Biochemist: The target is acetolactate synthase from Rhodobacterales, possibly just one domain of it: MVPVPSGQHVELTEVLLDDTPGETWARFRFVAPQIARDGGDISYETAIADMDALCRGLILPYLEEYDLDPRRIVISLSDRDVPFGAADPDATQFFEAYRPNAADCIWEEF

The starting design is an 80-residue minibinder: SELKDYLLSEARKILEEYRKDTAGLWEKISPLMKVMVATFRNKGEENREAIDHISDLILNGQFEDAFDEMEKFVERFYAQ

Modelled complex:
């Protein structure tokens, strides 16, 4: 559904504005079944490029369209639908965080 | 060790402040995690995986779980 460099299937399932970190984070949560440990063929290394592309190609336009100005973007990919903040030891989840900077997503370690 | 005591003290202090007021949480967590990553992530696969797990908990908003895992990790590392 959403095009990414790997060609894997990704589907946006939830967008949250989260102020619990003490600043506004925009959480974009996707289901991507092919990252699963069992039967999936998309590694975290491959998914990094997909998440970068999602940030620039989908998320920044979304923020502009809805006039949202978060301090950070958090992308989650999950092989199954996991509620935000919940633990699921059977799920495979990948996370990346970015700082939006004009038309770019700056990957930001802590 | 002084580093052990610093890490545990800071994690507990941040958690206590978070439970009262979330203001400025990221400004407090970020420096602590930078120290954790710089100190432990490159010290073997087991330590790397533990640090990455703590990072994932933070990014998923599971802050109390992250602080619990930090404490367990630091205690385990320095007990060897």
């Amino acid at each position: 559904m959403v095009p990414v460099p790997s060609g894997q299937h990704v589907e946006l399932t939830e967008v949250l504005l989260d102020d619990t970190p003490g600043e506004t984070w925009a959480r974009f949560r996707f289901v991507a079944p092919q990252i699963a440990r069992d039967g999936g063929d998309i590694s975290y290394e491959t998914a990094i490029a997909d998440m970068d592309a999602l940030c620039r190609g989908l998320i920044l336009p979304y923020l502009e369209e809805y006039d949202l100005d978060p301090r950070r973007i958090v992308i989650s990919l999950s092989d199954r639908d996991v509620p935000f903040g919940a633990a699921d030891p059977d799920a495979t989840q990948f996370f990346e965080a970015y700082r939006p900077n004009a038309a770019d997503c700056i990957w930001e370690e802590f | 060790s002084e580093l052990k005591d610093y890490l545990l003290s800071e994690a507990r202090k941040i958690l206590e402040e978070y439970r009262k007021d979330t203001a400025g949480l990221w400004e407090k967590i970020s420096p602590l995690m930078k120290v954790m990553v710089a100190t432990f992530r490159n010290k073997g696969e087991e330590n790397r995986e533990a640090i990455d797990h703590i990072s994932d908990l933070i990014l998923n908003g599971q802050f109390e779980d992250a602080f619990d895992e930090m404490e367990k990790f630091v205690e385990r590392f320095y007990a060897q």

How does it sit?

Structural biologist: The binder's second helix sets Trp26 against target Pro21, Glu23, Trp25, Arg72 and Phe110. Its third helix lays Asp56, Leu59 and Asn60 on target Phe95, and its Phe63 rests on the target loop at Thr20 and Pro21. All structures and binding outcomes here are computed predictions, not measurements. Each mutant is made from the reference, the best design so far, and replaces it only if it does better.

Biochemist: Does the binder attach better with tyrosine in place of Trp26 and proline in place of Asp56?

Structural biologist: No, it is predicted to attach less well. No reliable pose emerges, so there are no new contacts to read. Proline may disrupt the third helix where Asp56 meets target Phe95, but the edits are not separated here.

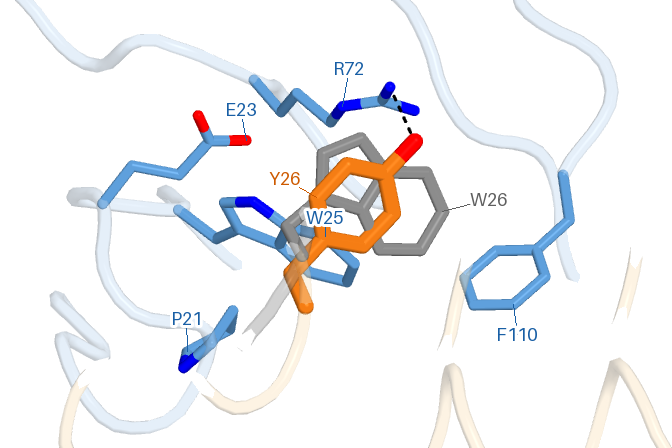
Tyrosine in place of Trp26 near target Pro21, Trp25 and Phe110, with the old side chain gray, the new one orange and target residues blue. Dashes in these pictures mark polar contacts in a single prediction; a bond that most other predictions lack is treated as absent in the text.

Biochemist: Is the mutant with valine in place of Asp56 and tyrosine in place of Leu59 tighter or looser?

Structural biologist: Neither; predicted affinity matches the reference. Both positions still touch target Phe95. The tyrosine gives up target Trp25 for Ala97 and Phe110, apparently an even trade.

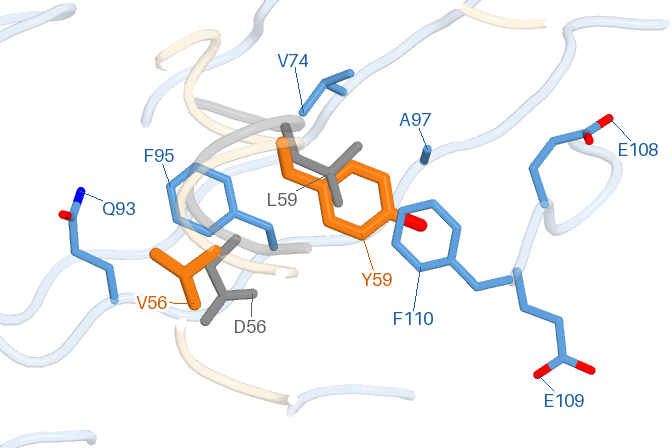
Tyrosine in place of Leu59 and valine in place of Asp56, with target Phe95, Ala97 and Phe110.

Biochemist: Do valine in place of Ala23 and lysine in place of Asn60 strengthen the hold?

Structural biologist: No, modelled binding stays roughly where it was. The valine makes no lasting contact. The lysine stays on target Phe95 but loses the hydrogen bond to target Arg29, suggesting that bond contributes little.

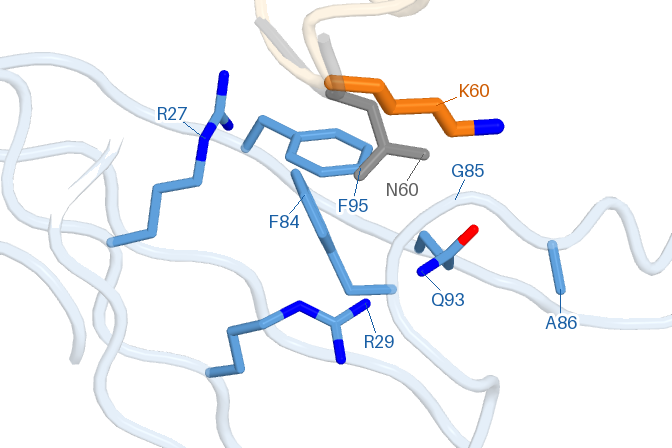
Lysine in place of Asn60, with target Arg27, Arg29 and Phe95.

Biochemist: If I introduce aspartate in place of Ser30 and tyrosine in place of Leu59, does binding go down?

Structural biologist: No, it is expected to hold steady. Like the serine, the aspartate only grazes target Phe110. The tyrosine keeps target Trp25 and Phe95 and adds Val74, Ala97 and Phe110, so broader contact need not mean improvement.

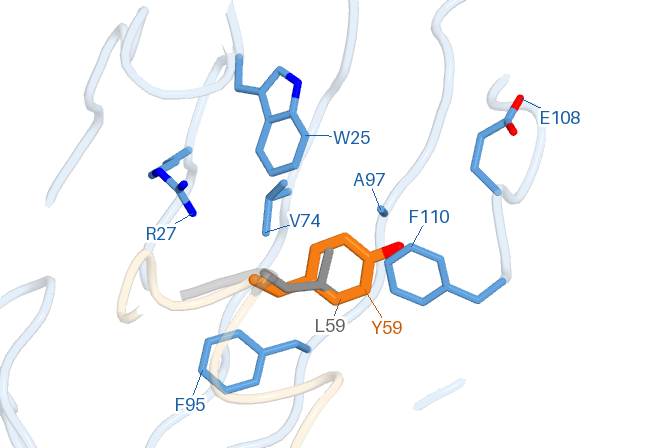
Tyrosine in place of Leu59, with target Trp25, Val74, Phe95, Ala97 and Phe110.

Biochemist: What do valine in place of Asp56 and phenylalanine in place of Leu59 do to affinity?

Structural biologist: Nothing meaningful, by prediction. The valine stays on target Phe95, and the phenylalanine exchanges target Trp25 for Ala97 and Phe110. This largely hydrophobic patch seems to accept a ring without rewarding it.

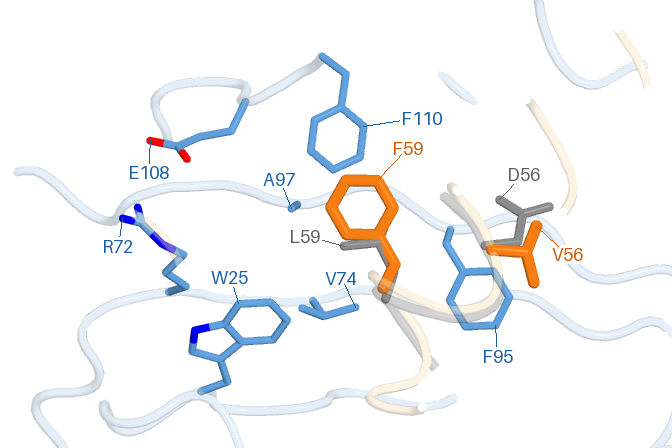
Phenylalanine in place of Leu59 and valine in place of Asp56, with target Trp25, Phe95, Ala97 and Phe110.

Biochemist: Does it attach better with leucine in place of Thr22 and isoleucine in place of Met33?

Structural biologist: No, predicted attachment is poorer, and the pose becomes uncertain. In the reference, Thr22 skims the target loop from Asp19 to Gly22, and Met33 leans on target Phe110. Leucine may suit that polar backbone poorly, or branched isoleucine may fit less well than flexible methionine.

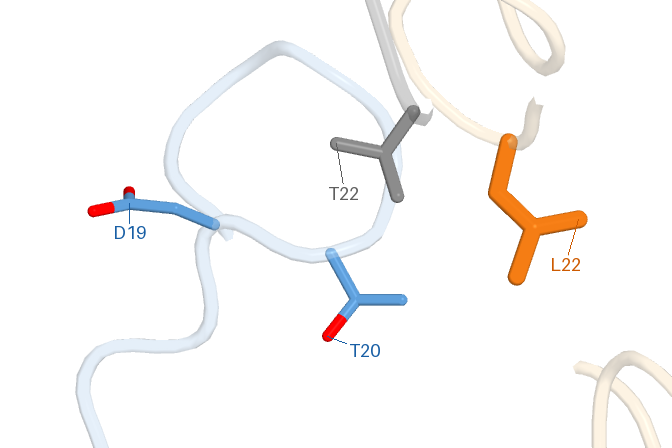
Leucine in place of Thr22, with target Asp19 and Thr20.

Biochemist: Tighter or looser with glutamine in place of Leu59 and lysine in place of Gln62?

Structural biologist: Neither, in the prediction. The glutamine leaves target Trp25, keeps Phe95 and hydrogen-bonds to the backbone of Glu109. Position 62 moves from touching target Gly85 to bonding with the backbone of Ala86. Polar contacts may offset lost packing.

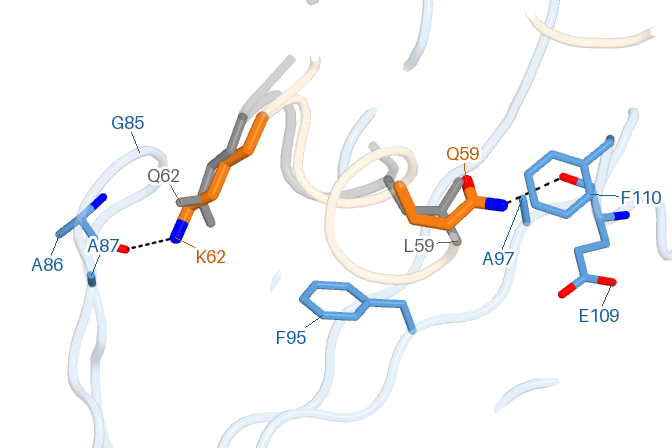
Glutamine in place of Leu59 and lysine in place of Gln62, with target Ala86, Phe95 and Glu109.

Biochemist: Do phenylalanine in place of Trp26 and phenylalanine in place of Gly61 strengthen binding?

Structural biologist: No, computed binding weakens, with no trustworthy pose. The smaller ring might fill the tryptophan's site poorly, or a bulky residue might strain the binder loop where Gly61 brushes target Arg27 and Phe84. Either could be responsible.

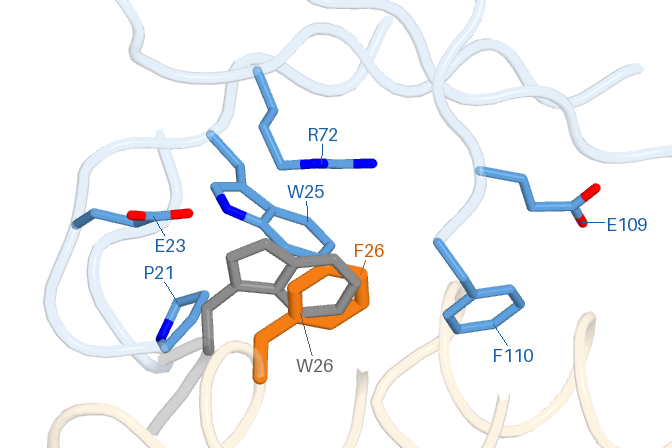
Phenylalanine in place of Trp26, with target Pro21, Trp25, Arg72 and Phe110.

Biochemist: With asparagine in place of Thr22, does binding go down?

Structural biologist: No, it is predicted to go up, and this becomes the reference. Where threonine only skimmed the target loop, asparagine hydrogen-bonds to the backbone of Asp19 and Thr20 and nestles against Thr20. Its amide probably has the reach and polarity that this exposed backbone needs.

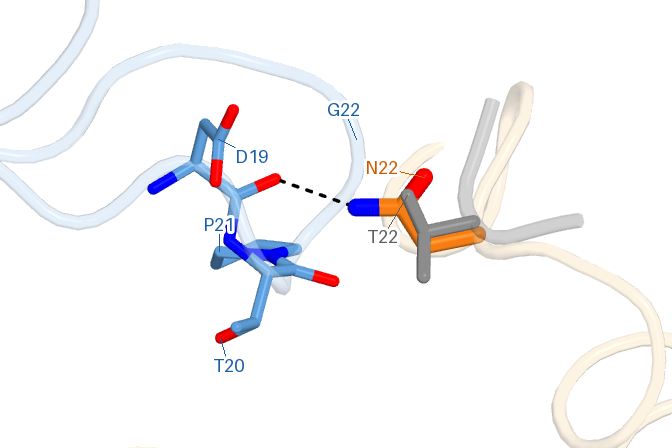
Asparagine in place of Thr22, with target Asp19, Thr20, Pro21 and Gly22.

Biochemist: What do proline in place of Ser55 and valine in place of Leu59 do to affinity?

Structural biologist: They lower it, by prediction. Proline loses the hydrogen bond Ser55 now makes to target Glu109, and valine trades target Trp25 and Glu109 for Val74 and Ala97. Binder Trp26 also loses its backbone bond to target Pro21. Both new residues are poor helix formers, so the third helix may be distorted.

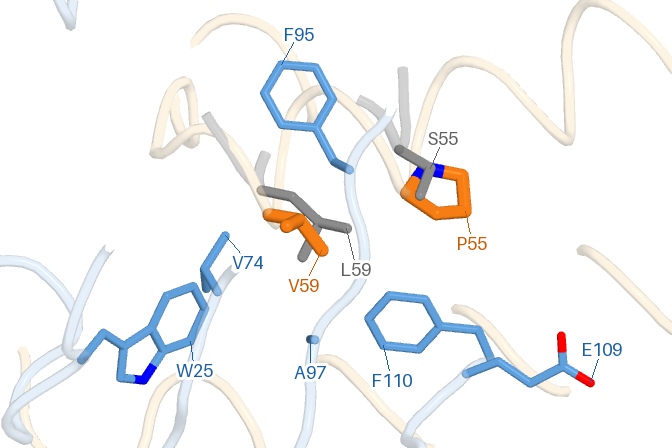
Valine in place of Leu59 and proline in place of Ser55, with target Val74, Phe95, Ala97 and Glu109.

Biochemist: Does it attach better with arginine in place of Ser55 and aspartate in place of Asn60?

Structural biologist: Yes, predicted attachment improves, and both edits are carried forward. Arginine reaches farther than serine, forming a salt bridge with target Glu96 and bonding to the backbone of Glu108 and Glu109. Aspartate turns the hydrogen bond with target Arg29 into a salt bridge. Matching charges is the likely gain, though each edit's share is unknown.

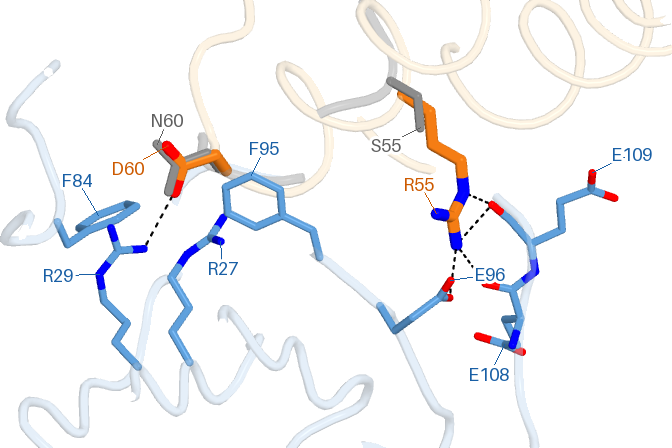
Arginine in place of Ser55 and aspartate in place of Asn60, with target Arg29, Glu96, Glu108 and Glu109.

Biochemist: Is arginine in place of Ser30 tighter or looser?

Structural biologist: Neither; modelled affinity matches the reference. Arginine lies more fully against target Phe110 than serine does, but brings its positive charge near target Arg72. The effects may cancel.

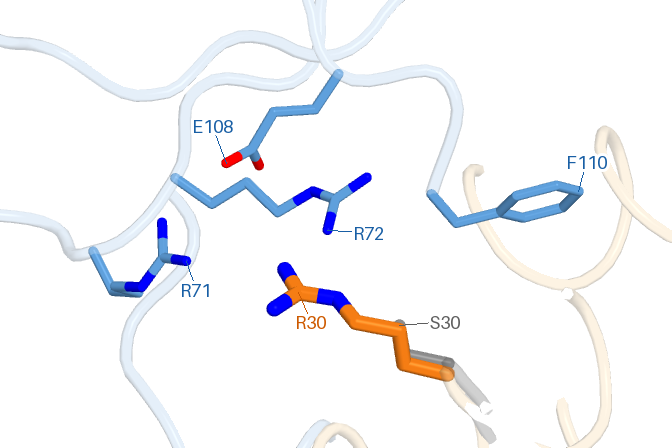
Arginine in place of Ser30, with target Arg72 and Phe110.

Biochemist: Do alanine in place of Gly24 and valine in place of Leu25 strengthen the hold?

Structural biologist: No, predicted binding gets much weaker. Alanine only brushes the target, and valine has a backbone bond to target Pro21 where leucine packed against it. Binder Asn22 loses its bonds to target Asp19 and Thr20. Perhaps the binder loop needs glycine's flexibility or leucine's packing to position that asparagine.

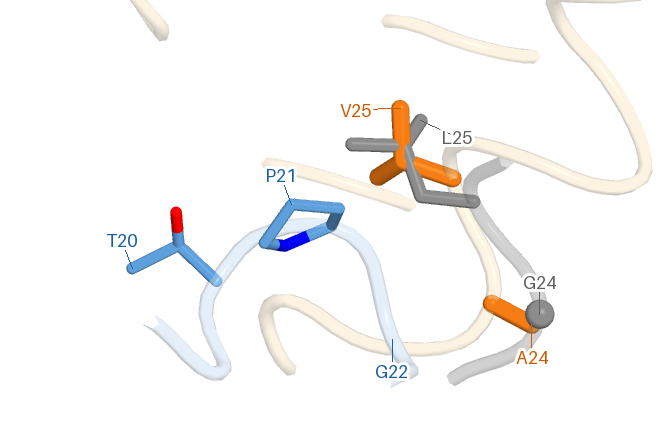
Valine in place of Leu25 and alanine in place of Gly24, with target Thr20, Pro21 and Gly22.

Biochemist: If I put asparagine in place of Phe63, does binding drop?

Structural biologist: No, it is expected to hold steady. The ring's contacts with target Thr20 and Pro21 disappear, and asparagine supplies no stable substitute. That packing seems dispensable here.

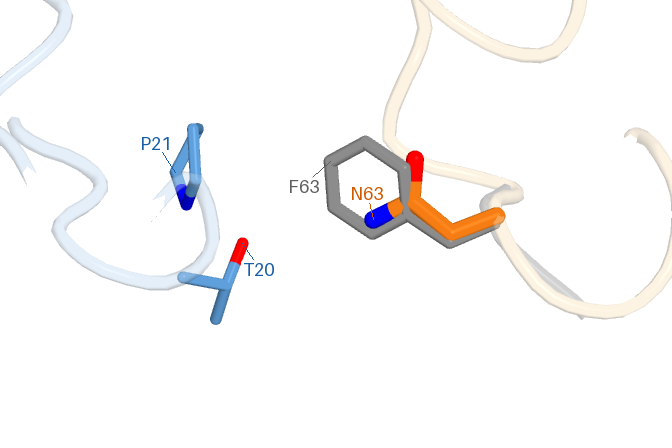
Asparagine in place of Phe63, with target Thr20 and Pro21.

Biochemist: What do lysine in place of Asp52 and tyrosine in place of Phe63 do to affinity?

Structural biologist: They raise predicted affinity, and both join the reference. Lysine reaches target Tyr44, where aspartate had no steady partner. Tyrosine keeps the ring on target Thr20 and Pro21 and adds a hydrogen bond to Thr20. Elsewhere, binder Arg41 gains a salt bridge with target Glu109, and binder Ser30 bonds to the backbone of target Phe110. Either edit could contribute.

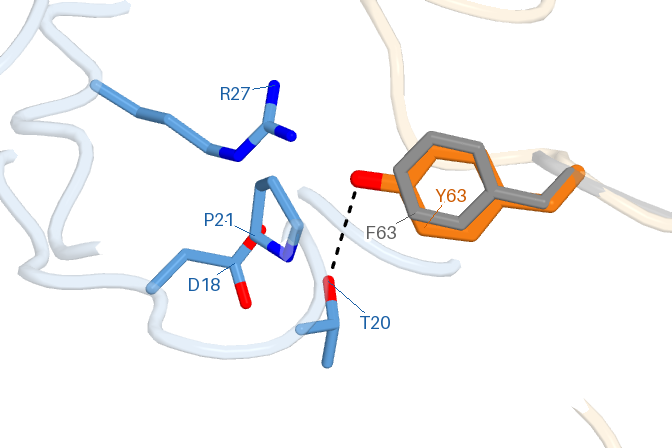
Tyrosine in place of Phe63, with target Asp18, Thr20 and Pro21.

Biochemist: Does it attach better with just tyrosine in place of Trp26?

Structural biologist: No, the prediction is about as before. Tyrosine keeps the tryptophan's contacts and adds a hydrogen bond to target Arg72. That points to Pro56 as the problem in the first mutant, although the background has changed since.

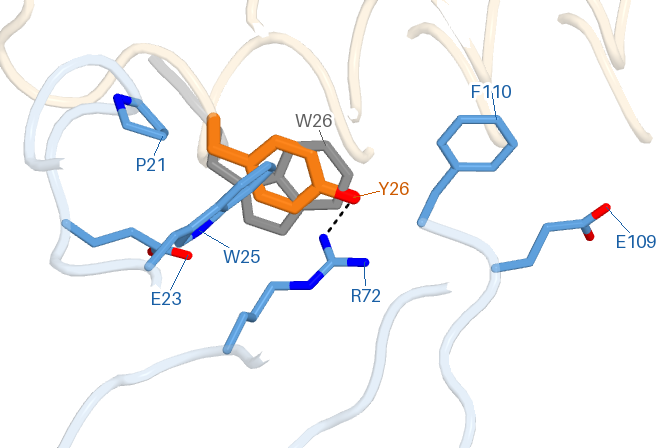
Tyrosine in place of Trp26, with target Pro21, Trp25, Arg72 and Phe110.

Biochemist: Tighter or looser with serine in place of Arg55 and asparagine in place of Asp60?

Structural biologist: Looser, by prediction. Restoring the starting residues removes the salt bridges to target Glu96 and Arg29. Serine touches only target Phe110, while asparagine keeps Phe95 and an ordinary hydrogen bond to Arg29. This supports the charged pair without separating its members.

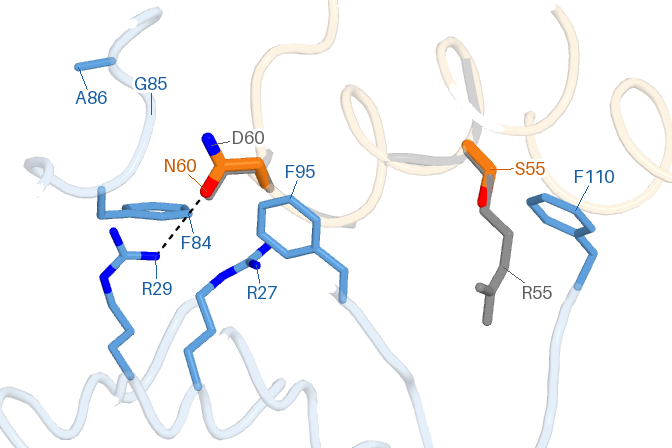
Serine in place of Arg55 and asparagine in place of Asp60, with target Arg29, Phe95 and Phe110.

Biochemist: Does isoleucine in place of Lys52 strengthen binding?

Structural biologist: No, modelled binding weakens. The contact with target Tyr44 goes, as do those of binder Ser30 and Lys34 with target Phe110. Lysine itself therefore matters, perhaps for its reach, or for its positive charge against an acidic target.

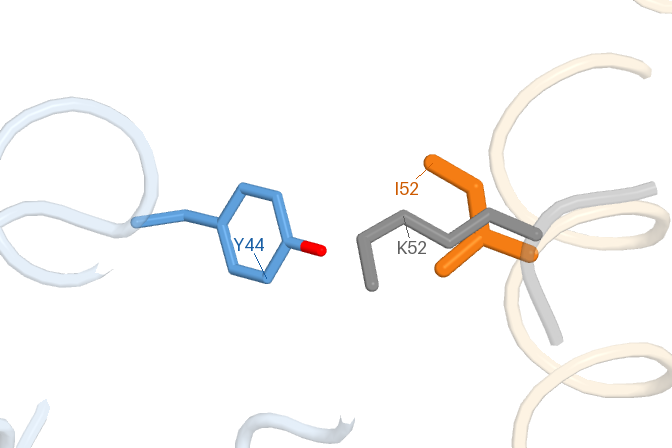
Isoleucine in place of Lys52, with target Tyr44.

Biochemist: With proline in place of Asn22 and tyrosine in place of Trp26, does binding go down?

Structural biologist: Yes, it is predicted to drop. Proline cannot donate the asparagine's hydrogen bonds to target Asp19 and Thr20, and binder Tyr63 also lets go of Thr20. Tyr26 keeps most of the tryptophan's contacts and is neutral alone, so proline is the likely cause.

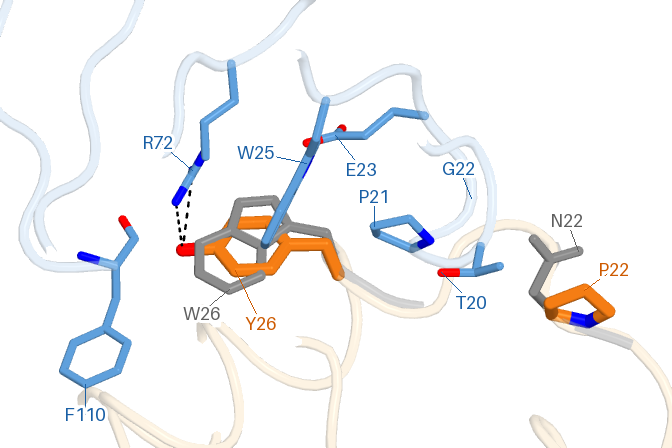
Tyrosine in place of Trp26 and proline in place of Asn22, with target Thr20, Pro21, Trp25 and Phe110.

Biochemist: Which design is best overall?

Structural biologist: The one carrying Asn22, Lys52, Arg55, Asp60 and Tyr63. It is predicted to bind far better than the start, with a confidently modelled interface. Its sequence is: SELKDYLLSEARKILEEYRKDNAGLWEKISPLMKVMVATFRNKGEENREAIKHIRDLILDGQYEDAFDEMEKFVERFYAQ

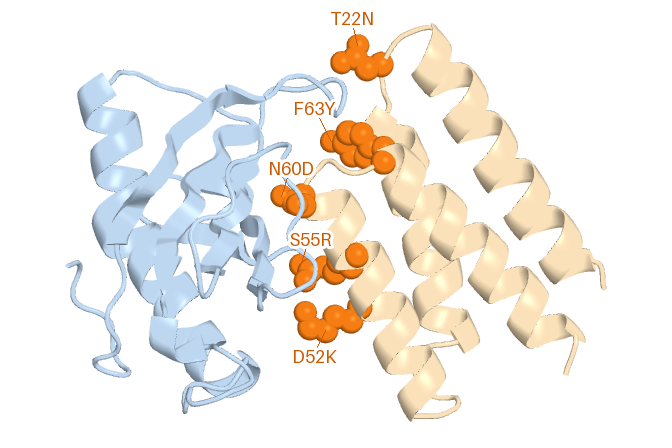
The whole final complex, with the target pale blue, the binder pale orange and side chains that differ from the start as orange spheres.

Biochemist: So what does this target want from a binder?

Structural biologist: The predictions favor a hydrophobic center with well-matched polar edges. At the center, binder position 26 takes tryptophan or tyrosine against target Pro21, Trp25, Arg72 and Phe110. Binder Leu59 covers target Phe95, where larger rings bring no evident gain, and binder Met33, Lys34 and Val37 flank target Phe110.

At the edges, they favor asparagine at binder position 22 for the backbone of target Asp19 and Thr20, lysine at 52 for target Tyr44, and arginine at 55 together with aspartate at 60 for target Glu96 and Arg29. Tyrosine at 63 suits target Thr20, though its own benefit is unproven.

They disfavor isoleucine at 52 and, judging from paired edits, proline at 22 or in the third helix. Above all, they warn against replacing binder Gly24 and Leu25 together with alanine and valine.